# Side-chain replacements in a minibinder for a GatB/YqeY protein

The target is a GatB/YqeY domain-containing protein from Katanobacteria.

Target sequence: MILDTLKTDLIEAMKAKEALKLGVIRYLLSEIKNKEIELRPQNQELNDGHIVKLLRKQVKKRIEIIEEYSKAARQDLVDKETAELEIVKDYLSKLDHEE

Starting binder sequence: SLEEELMAEIFREVREKLEETGNEDALREFNEIARDFSDLFRKIKRSDDKDDEDFYRAEERKLIRKLERFLERYLPKDDAELLIDILRLLFPN

In silico complex, binder last:
């Protein structure tokens, strides 16, 4: 389950003081928690399919944000967001291959 | 269990930060909280019946709230906020 991997990686990023990766994992777990809460009244359990869709949406959203930062000539924000995008893509790659 | 392993890693971080402060009363209080979690996890392991799942989840939430209040009281604000957020992400409900 990729959810368990995210939880383990959260602790490891905290211990290693990997601030960027820690922030990405905290954000992803928060979004997953929000999705689980949304599914509960519908009697649906969270599964990897829901997480894959969430990660794909995150990739698309972050690409759009990078474009806006580039237009604003904020290369510092482009660089940070690009690094975060690669972390999200790595998690998405794990799910796509494990299907 | 993964839940026990994650909690143990959090406890190691908390204990390390408390040792840096030298606050013996805080360490003693933390050790009591850690013991309460250990006792709870043993009760969960010995439960043969899933009918008690709601009961032990309620007990777990009480202990997590106690830990959160402890962190706010004894750790620097940024450390406490990070650890509390992590607790809430790892142990929902």
């Amino acid at each position: 389950m990729i959810l368990d991997t995210l939880k383990t990686d959260l602790i490891e990023a905290m211990k290693a003081k990997e601030a960027l990766k820690l922030g990405v994992i905290r954000y992803l777990l928060s979004e997953i928690k929000n999705k689980e809460i949304e599914l509960r009244p519908q009697n649906q359990e969270l599964n990897d399919g829901h997480i894959v869709k969430l990660l794909r949406k995150q990739v698309k959203k972050r690409i759009e944000i990078i474009e806006e930062y580039s237009k604003a000539a904020r290369q510092d924000l482009v660089d940070k967001e690009t690094a975060e995008l690669e972390i999200v893509k790595d998690y998405l790659s794990k799910l796509d291959h494990e299907e | 269990s993964l839940e026990e392993e994650l909690m143990a890693e959090i406890f190691r971080e908390v204990r390390e930060k408390l040792e840096e402060t030298g606050n013996e009363d805080a360490l003693r209080e933390f050790n009591e909280i850690a013991r309460d979690f250990s006792d709870l996890f043993r009760k969960i392991k010995r439960s043969d019946d899933k009918d008690d799942e709601d009961f032990y989840r309620a007990e777990e939430r009480k202990l997590i709230r106690k830990l959160e209040r402890f962190l706010e009281r004894y750790l620097p604000k940024d450390d406490a906020e990070l650890l509390i957020d992590i607790l809430r992400l790892l142990f929902p409900n």

All structures and effects on binding described here are computed predictions, not measurements.

## The surface around target Ile11 and Met14

With the starting binder as the baseline, what follows from Leu83 to Ile and Leu90 to Gln, both in helix 4?

The variant scores far below the baseline. Binder Leu90 originally lies against target Lys7, Leu10 and Ile11, while Leu83 only grazes target Met14. The variant cannot be placed reliably, so its contacts are unknown. A polar amide on that largely nonpolar patch is a plausible cause, although the two replacements are not separated.

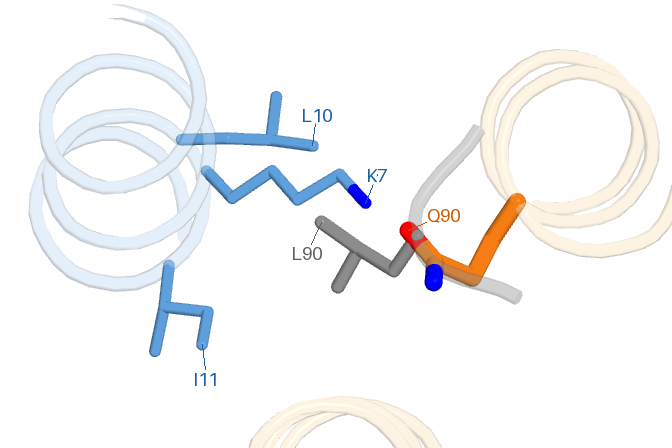
Leu90 to Gln beside target Lys7, Leu10 and Ile11, with the old side chain gray, the new one orange and target residues blue. The close-ups each come from a single predicted structure, whose polar contacts are dashed; the text counts only contacts that most of the models share.

How does the binder fare with Glu13 to Ala in helix 1 and Leu82 to Ile in helix 4?

It ranks much worse. Ile82 still meets target Arg26, but Ala13 lacks the contact that glutamate makes with target Met14. The binder shifts, gaining a salt bridge from its Glu16 to target Lys17 while helix 1 loses contacts with target Asp4, Lys7 and Lys15. Position 13 may need a longer side chain.

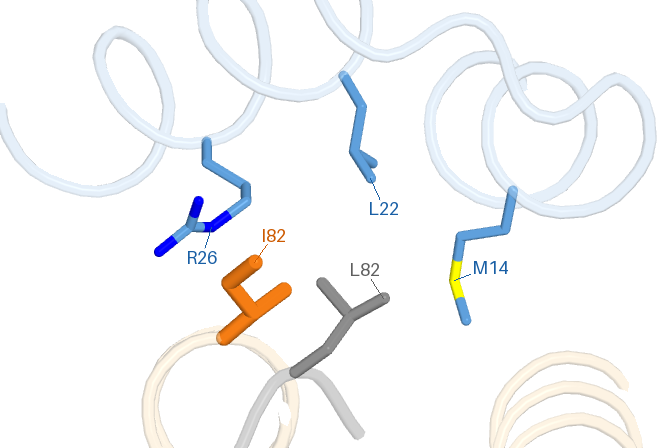
Leu82 to Ile, with target Met14, Leu22 and Arg26.

What if two helix 1 side chains are shortened, Ile10 to Val and Glu13 to Asp?

The modelled interface deteriorates sharply. In a shifted pose, binder residue 10 moves from target Ile11 to Met14, which Asp13 hardly reaches. Binder Glu9 loses both target Ile11 and its salt bridge to Lys15. Since each replacement preserves chemical character, lost reach seems the likely problem.

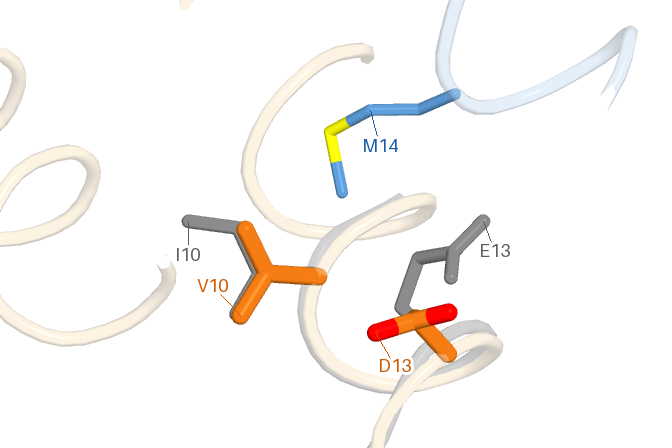
Glu13 to Asp and Ile10 to Val near target Met14, with the old binder laid onto the new pose.

Where do Asp25 to Glu in helix 2 and Ile86 to Val in helix 4 leave the design?

This variant scores above the baseline and takes its place, carrying both replacements forward. Binder Ile86 contacts target Leu10 and Met14, whereas Val86 keeps only Leu10. Binder Leu82 and Leu83 now settle against Met14, and Glu13 reaches target Lys15. The smaller valine may let its neighbors approach. Binder residue 25 has no steady target contact in either form, but an indirect contribution remains possible.

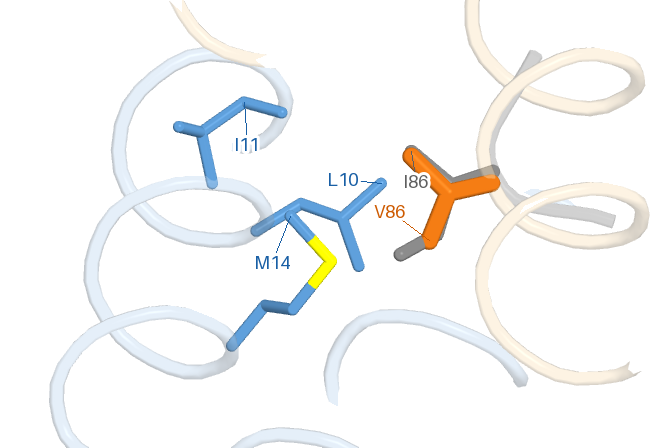
Ile86 to Val, with target Leu10, Ile11 and Met14.

## Helix 4 and the surface around target Arg26

What comes of changing adjacent binder leucines, Leu89 to Phe and Leu90 to Lys?

The calculation strongly disfavors the pair. In the baseline, Leu89 sits among target Leu10, Arg26, Leu29 and Ser30, and Leu90 covers target Lys7, Leu10 and Ile11. No dependable pose emerges for the variant. The ring may fit poorly, or the new positive charge may be unwelcome beside Lys7 and its nonpolar neighbors.

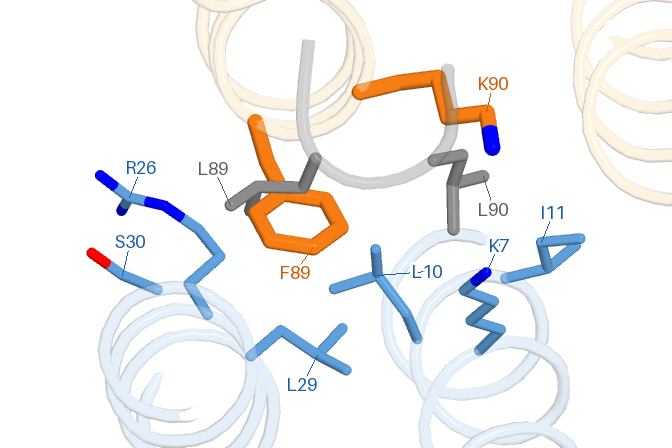
Leu89 to Phe and Leu90 to Lys, with target Lys7, Leu10, Ile11, Arg26, Leu29 and Ser30.

How does helix 4 respond to Leu82 to Phe and Arg88 to Tyr?

These replacements are expected to hurt considerably. Binder Leu82 touches target Met14, Leu22 and Arg26; Phe82 keeps only the latter two. Tyr88 makes a backbone hydrogen bond to target Lys33, which arginine only skims. However, the pose moves and binder Glu9 parts from target Ile11 and Lys15, suggesting that rings added on one helix can displace the other.

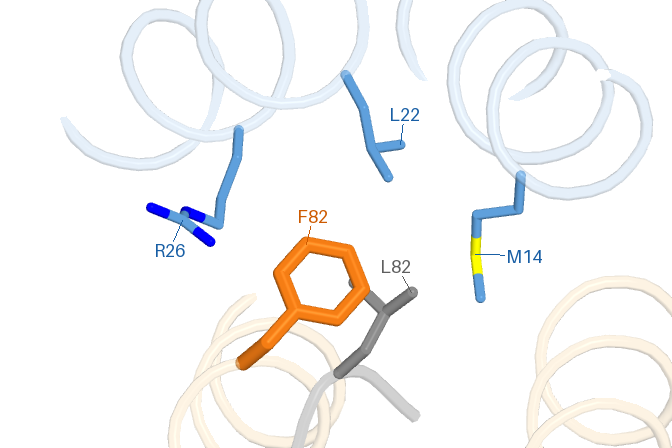
Leu82 to Phe, with target Met14, Leu22 and Arg26.

What is the effect of Leu2 to His, at the start of helix 1, together with Leu89 to Gln?

The result ranks far worse than the baseline. His2 preserves the contact with target Asp4, but Gln89 retains only target Leu29, giving up Leu10, Arg26 and Ser30. Binder Leu82 also loses Arg26. The contacts point toward position 89, where an amide is probably a poor substitute for a hydrocarbon branch.

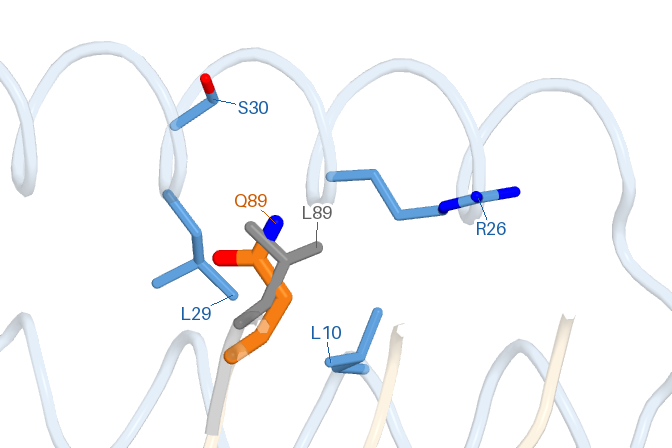
Leu89 to Gln, with target Leu10, Arg26, Leu29 and Ser30.

## Helix 1 and neighboring positions along target Asp4 to Lys15

Do the nonpolar exchanges Leu2 to Ile and Leu6 to Met make a difference?

They do: the variant scores below the baseline. Ile2 scarcely reaches target Asp4, and binder residue 6 trades target Lys7 for Ile11. Binder Ile10 loses Ile11, and a new salt bridge from binder Glu13 to target Lys17 does not make up the difference. Shape appears to matter here as well as hydrophobicity.

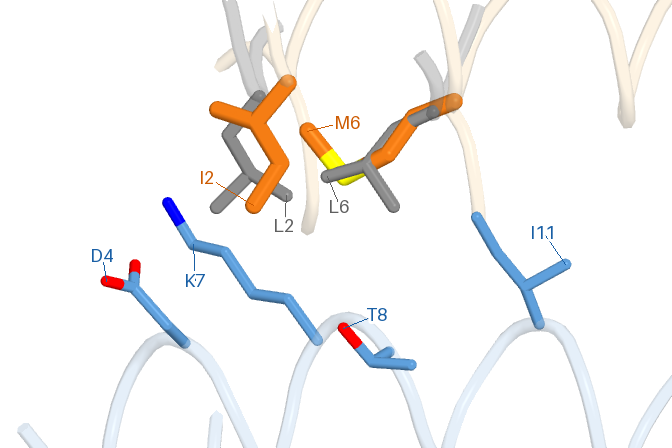
Leu6 to Met and Leu2 to Ile, with target Asp4, Lys7, Thr8 and Ile11.

What happens with Glu13 to Tyr and, in helix 2, Ile44 to Ala?

The modelled interface improves, and both replacements join the baseline. Tyr13 rests against target Met14 and Lys15, as glutamate does, and binder Leu6 gains target Ile11. An aromatic ring plausibly offers a broader surface to methionine and to the hydrocarbon stem of lysine. Binder residue 44 makes no consistent target contact before or after, though its share in the gain is untested.

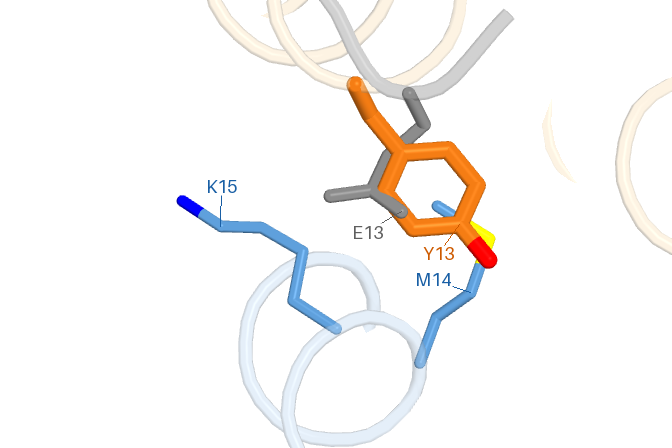
Glu13 to Tyr, with target Met14 and Lys15.

How do Arg12 to Asp in helix 1 and Leu83 to Ile in helix 4 compare with this baseline?

Together they rank worse. Binder residue 12 has no stable target partner either way, while Ile83 keeps only a trace of leucine's contact with target Met14. Binder Leu82 loses target Leu22 and Arg26, and Leu89 loses target Leu29. Branching closer to the backbone at position 83 may disturb how helix 4 sits.

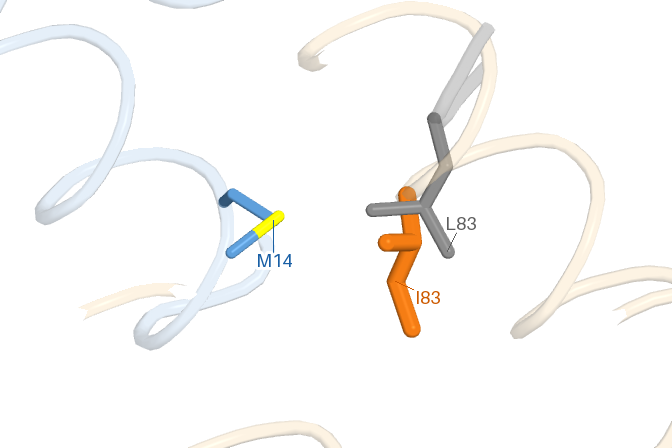
Leu83 to Ile, with target Met14.

What does the calculation make of Glu3 to Ala and Leu6 to Gln in helix 1?

It disfavors them. Binder residue 3 has no regular target contact in either form. Leu6 spans target Lys7 and Ile11, but Gln6 keeps only Ile11. Although binder Leu90 gains a backbone hydrogen bond to Lys7, the loss of nonpolar surface at position 6 may count for more.

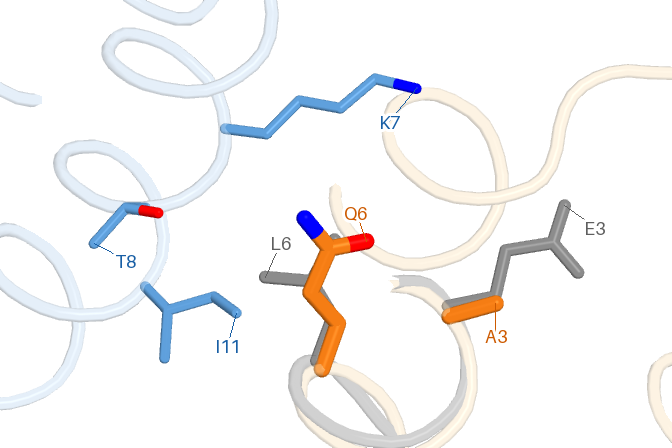
Leu6 to Gln and Glu3 to Ala, with target Lys7, Thr8 and Ile11.

## The face shared by helices 1 and 4

What follows from Arg88 to Gly in helix 4 and Asn93 to Gln in the binder's terminal loop?

The ranking is about the same, and the baseline is retained. Arg88 and Gly88 both merely brush target Lys33, and Gln93 adds only a glancing contact with target Arg40. Neither side chain appears to carry much of the interface.

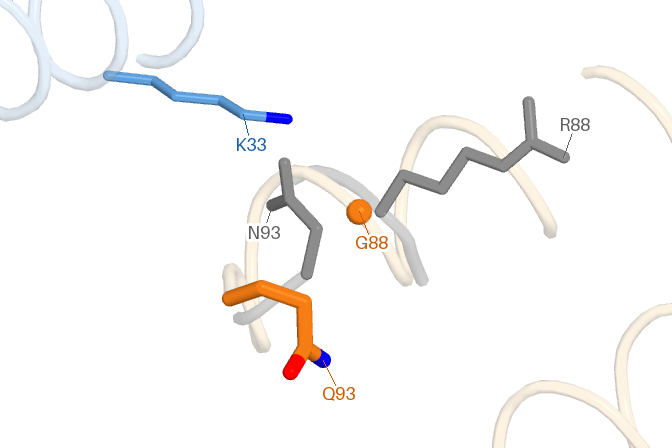
Arg88 to Gly and Asn93 to Gln, with target Lys33.

How does the design fare with two large rings, Val86 to Trp and Leu89 to Trp?

It scores below the baseline. Trp86 extends beyond target Leu10 to Met14, Leu22 and Arg26, while Trp89 loses Leu10 and forms a hydrogen bond with target Ser30. The binder repositions: its Leu2 leaves target Asp4 for Lys33, and its Glu9 loses the salt bridge to target Lys15. The added bulk seems to gain local contact at the expense of helix 1's placement.

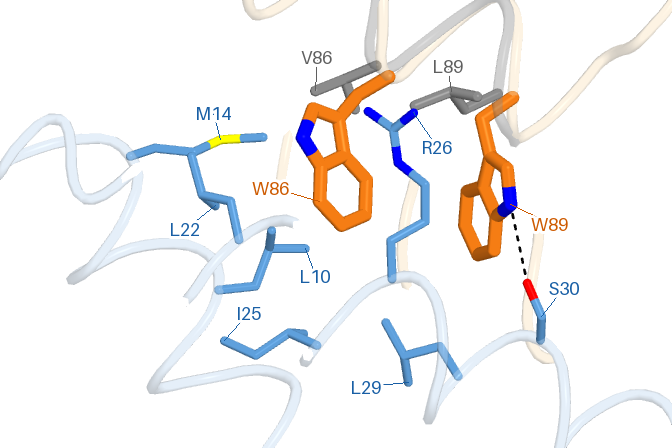
Leu89 to Trp and Val86 to Trp, with target Leu10, Met14, Leu22, Ile25, Arg26, Leu29 and Ser30 and the old binder laid onto the new pose.

Are Leu2 to Tyr and Leu89 to Thr expected to help or hurt?

They are expected to hurt. Tyr2 adds hydrogen bonds to target Thr8 and the backbone of Asp4. Thr89 forms one with target Arg26 but loses Ser30, and binder Leu82 loses Arg26. New hydrogen bonds must compete with water, so they may not repay the loss of leucine's nonpolar bulk.

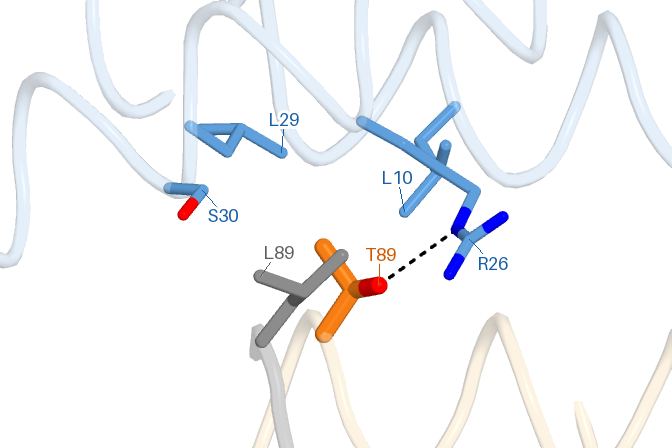
Leu89 to Thr, with target Leu10, Arg26, Leu29 and Ser30.

What happens when Leu2 to Ile is paired with Leu6 to Gln?

The modelled interface deteriorates. Ile2 still meets target Asp4, and Gln6 still meets target Lys7 and Ile11, so the local contacts do not explain the outcome. Farther away, binder Leu82 loses target Leu22 and Arg26, and Leu89 loses target Ser30, hinting that the two helices fit as a unit.

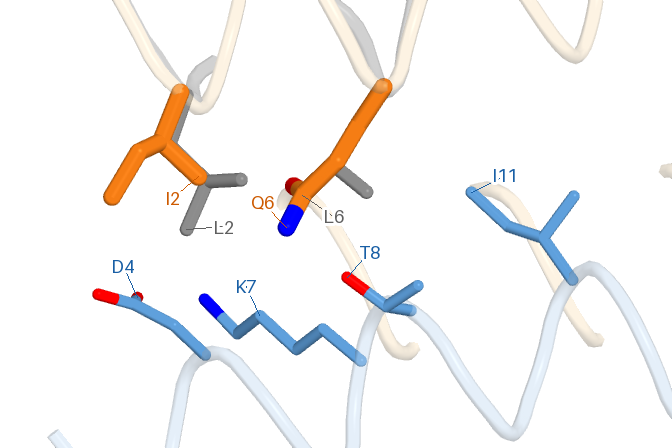
Leu6 to Gln and Leu2 to Ile, with target Asp4, Lys7, Thr8 and Ile11.

Where does a variant with Ile10 to Gly and Leu90 to Glu rank?

It falls far below the baseline. Glu90 forms a salt bridge with target Lys7 but gives up leucine's packing against Lys7, Leu10 and Ile11. Gly10 also loses target Ile11, and the pose changes. Both replacements remove hydrocarbon from the same patch, and glycine may additionally loosen helix 1.

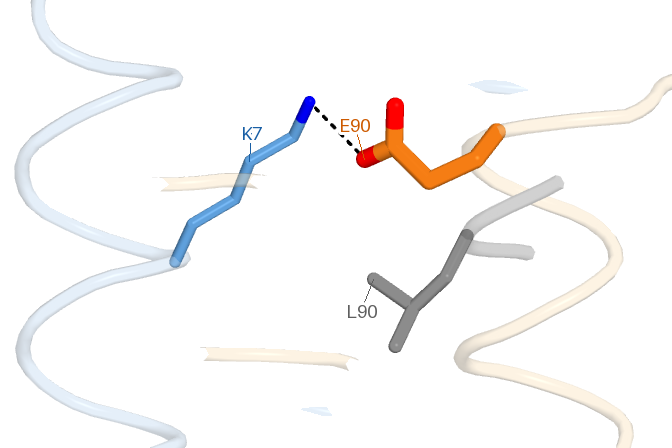
Leu90 to Glu beside target Lys7, with the old binder laid onto the new pose.

What results from Glu9 to Ile in helix 1 with Leu89 to Met in helix 4?

The pair is heavily disfavored by the calculation. Ile9 contacts target Lys7 and Ile11 but cannot form glutamate's salt bridge to Lys15. Met89 leaves target Leu10 and Leu29 and lies against Arg26 and Tyr27. Binder Leu2 moves from target Asp4 to Ile32 and Lys33, suggesting that one or both original residues help set the binder's orientation.

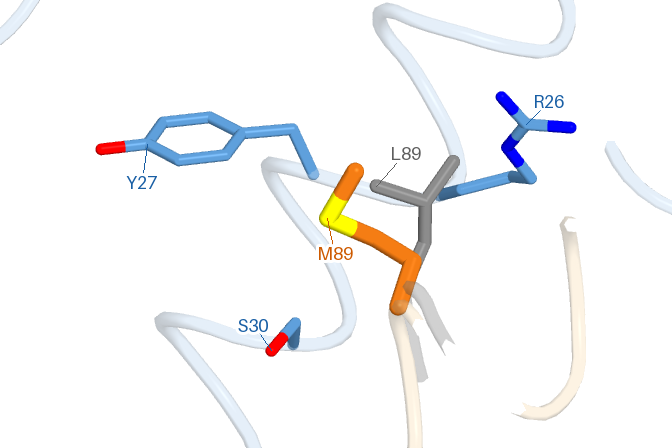
Leu89 to Met, with target Arg26, Tyr27 and Ser30 and the old binder laid onto the new pose.

How does the reversal Tyr13 to Glu perform alongside Leu82 to Arg?

This variant ranks much worse. In the baseline, Tyr13 covers target Met14 and Lys15, and Leu82 meets target Met14, Leu22 and Arg26; the variant's placement is too uncertain to compare. Earlier baselines accommodate Glu13, so suspicion falls mainly on Arg82, which would bring positive charge close to Arg26.

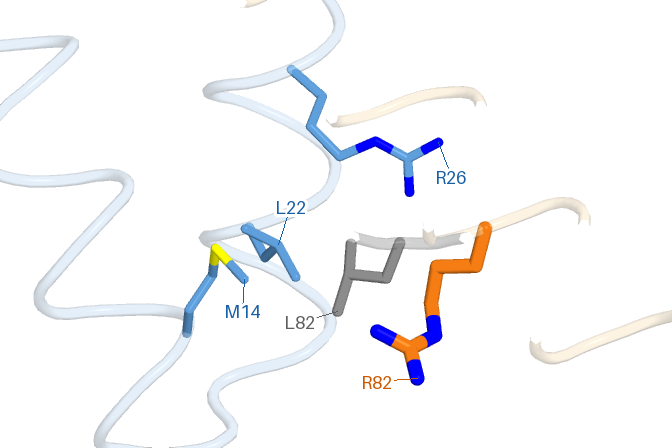
Leu82 to Arg, with target Met14, Leu22 and Arg26.

What do Glu9 to Met and Leu90 to Val do to the design?

The modelled interface deteriorates severely, and no trustworthy pose is found. Methionine removes a negative charge near target Glu12 but also forfeits the salt bridge to target Lys15. Valine may be too short to span target Lys7, Leu10 and Ile11. Either replacement could be responsible.

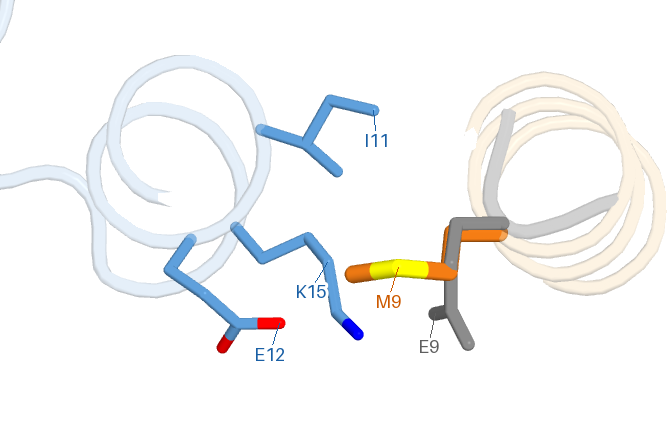
Glu9 to Met, with target Ile11, Glu12 and Lys15 and the variant laid onto the earlier design's pose.

## The interface as a whole

The best design carries Asp25 to Glu, Ile86 to Val, Glu13 to Tyr and Ile44 to Ala. It scores far above the starting binder, and its interface is predicted with confidence.

Final binder sequence: SLEEELMAEIFRYVREKLEETGNEEALREFNEIARDFSDLFRKAKRSDDKDDEDFYRAEERKLIRKLERFLERYLPKDDAELLIDVLRLLFPN

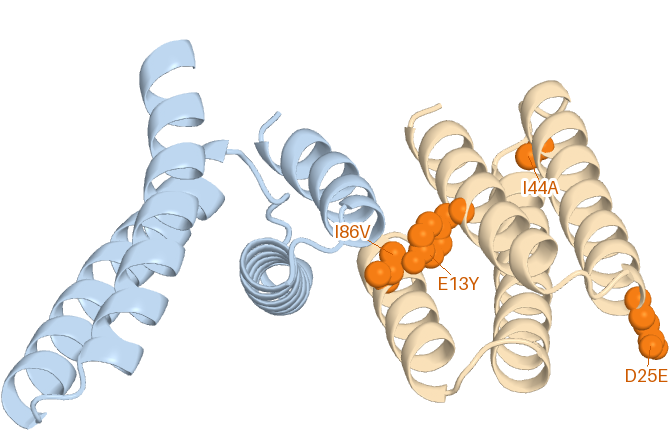
The final complex, with the target pale blue, the binder pale orange and side chains that differ from the start as orange spheres.

The predictions favor a mostly nonpolar face on binder helices 1 and 4, covering target Leu10, Ile11, Met14, Leu22 and Leu29. On helix 4, they favor leucines at 89 and 90, a compact valine at 86 against target Leu10, and leucines at 82 and 83 around target Met14. On helix 1, they favor Leu2, Leu6 and Ile10 along target Asp4, Lys7 and Ile11, with a broad side chain such as tyrosine at 13 over target Met14 and Lys15. Binder Glu9 and Asp85 supply salt bridges to target Lys15 and Arg26, although position 85 is never varied.

Because the replacements come in pairs, these preferences for single positions are inferences. The calculation disfavors variants with polar or charged residues at binder positions 6, 82, 89 or 90, shortened side chains at 10 or 13, rings at 82, 86 or 89, or no acid at 9. Even exchanges of leucine for another aliphatic residue call for caution, and a new hydrogen bond or salt bridge is not expected to compensate for disrupted nonpolar packing.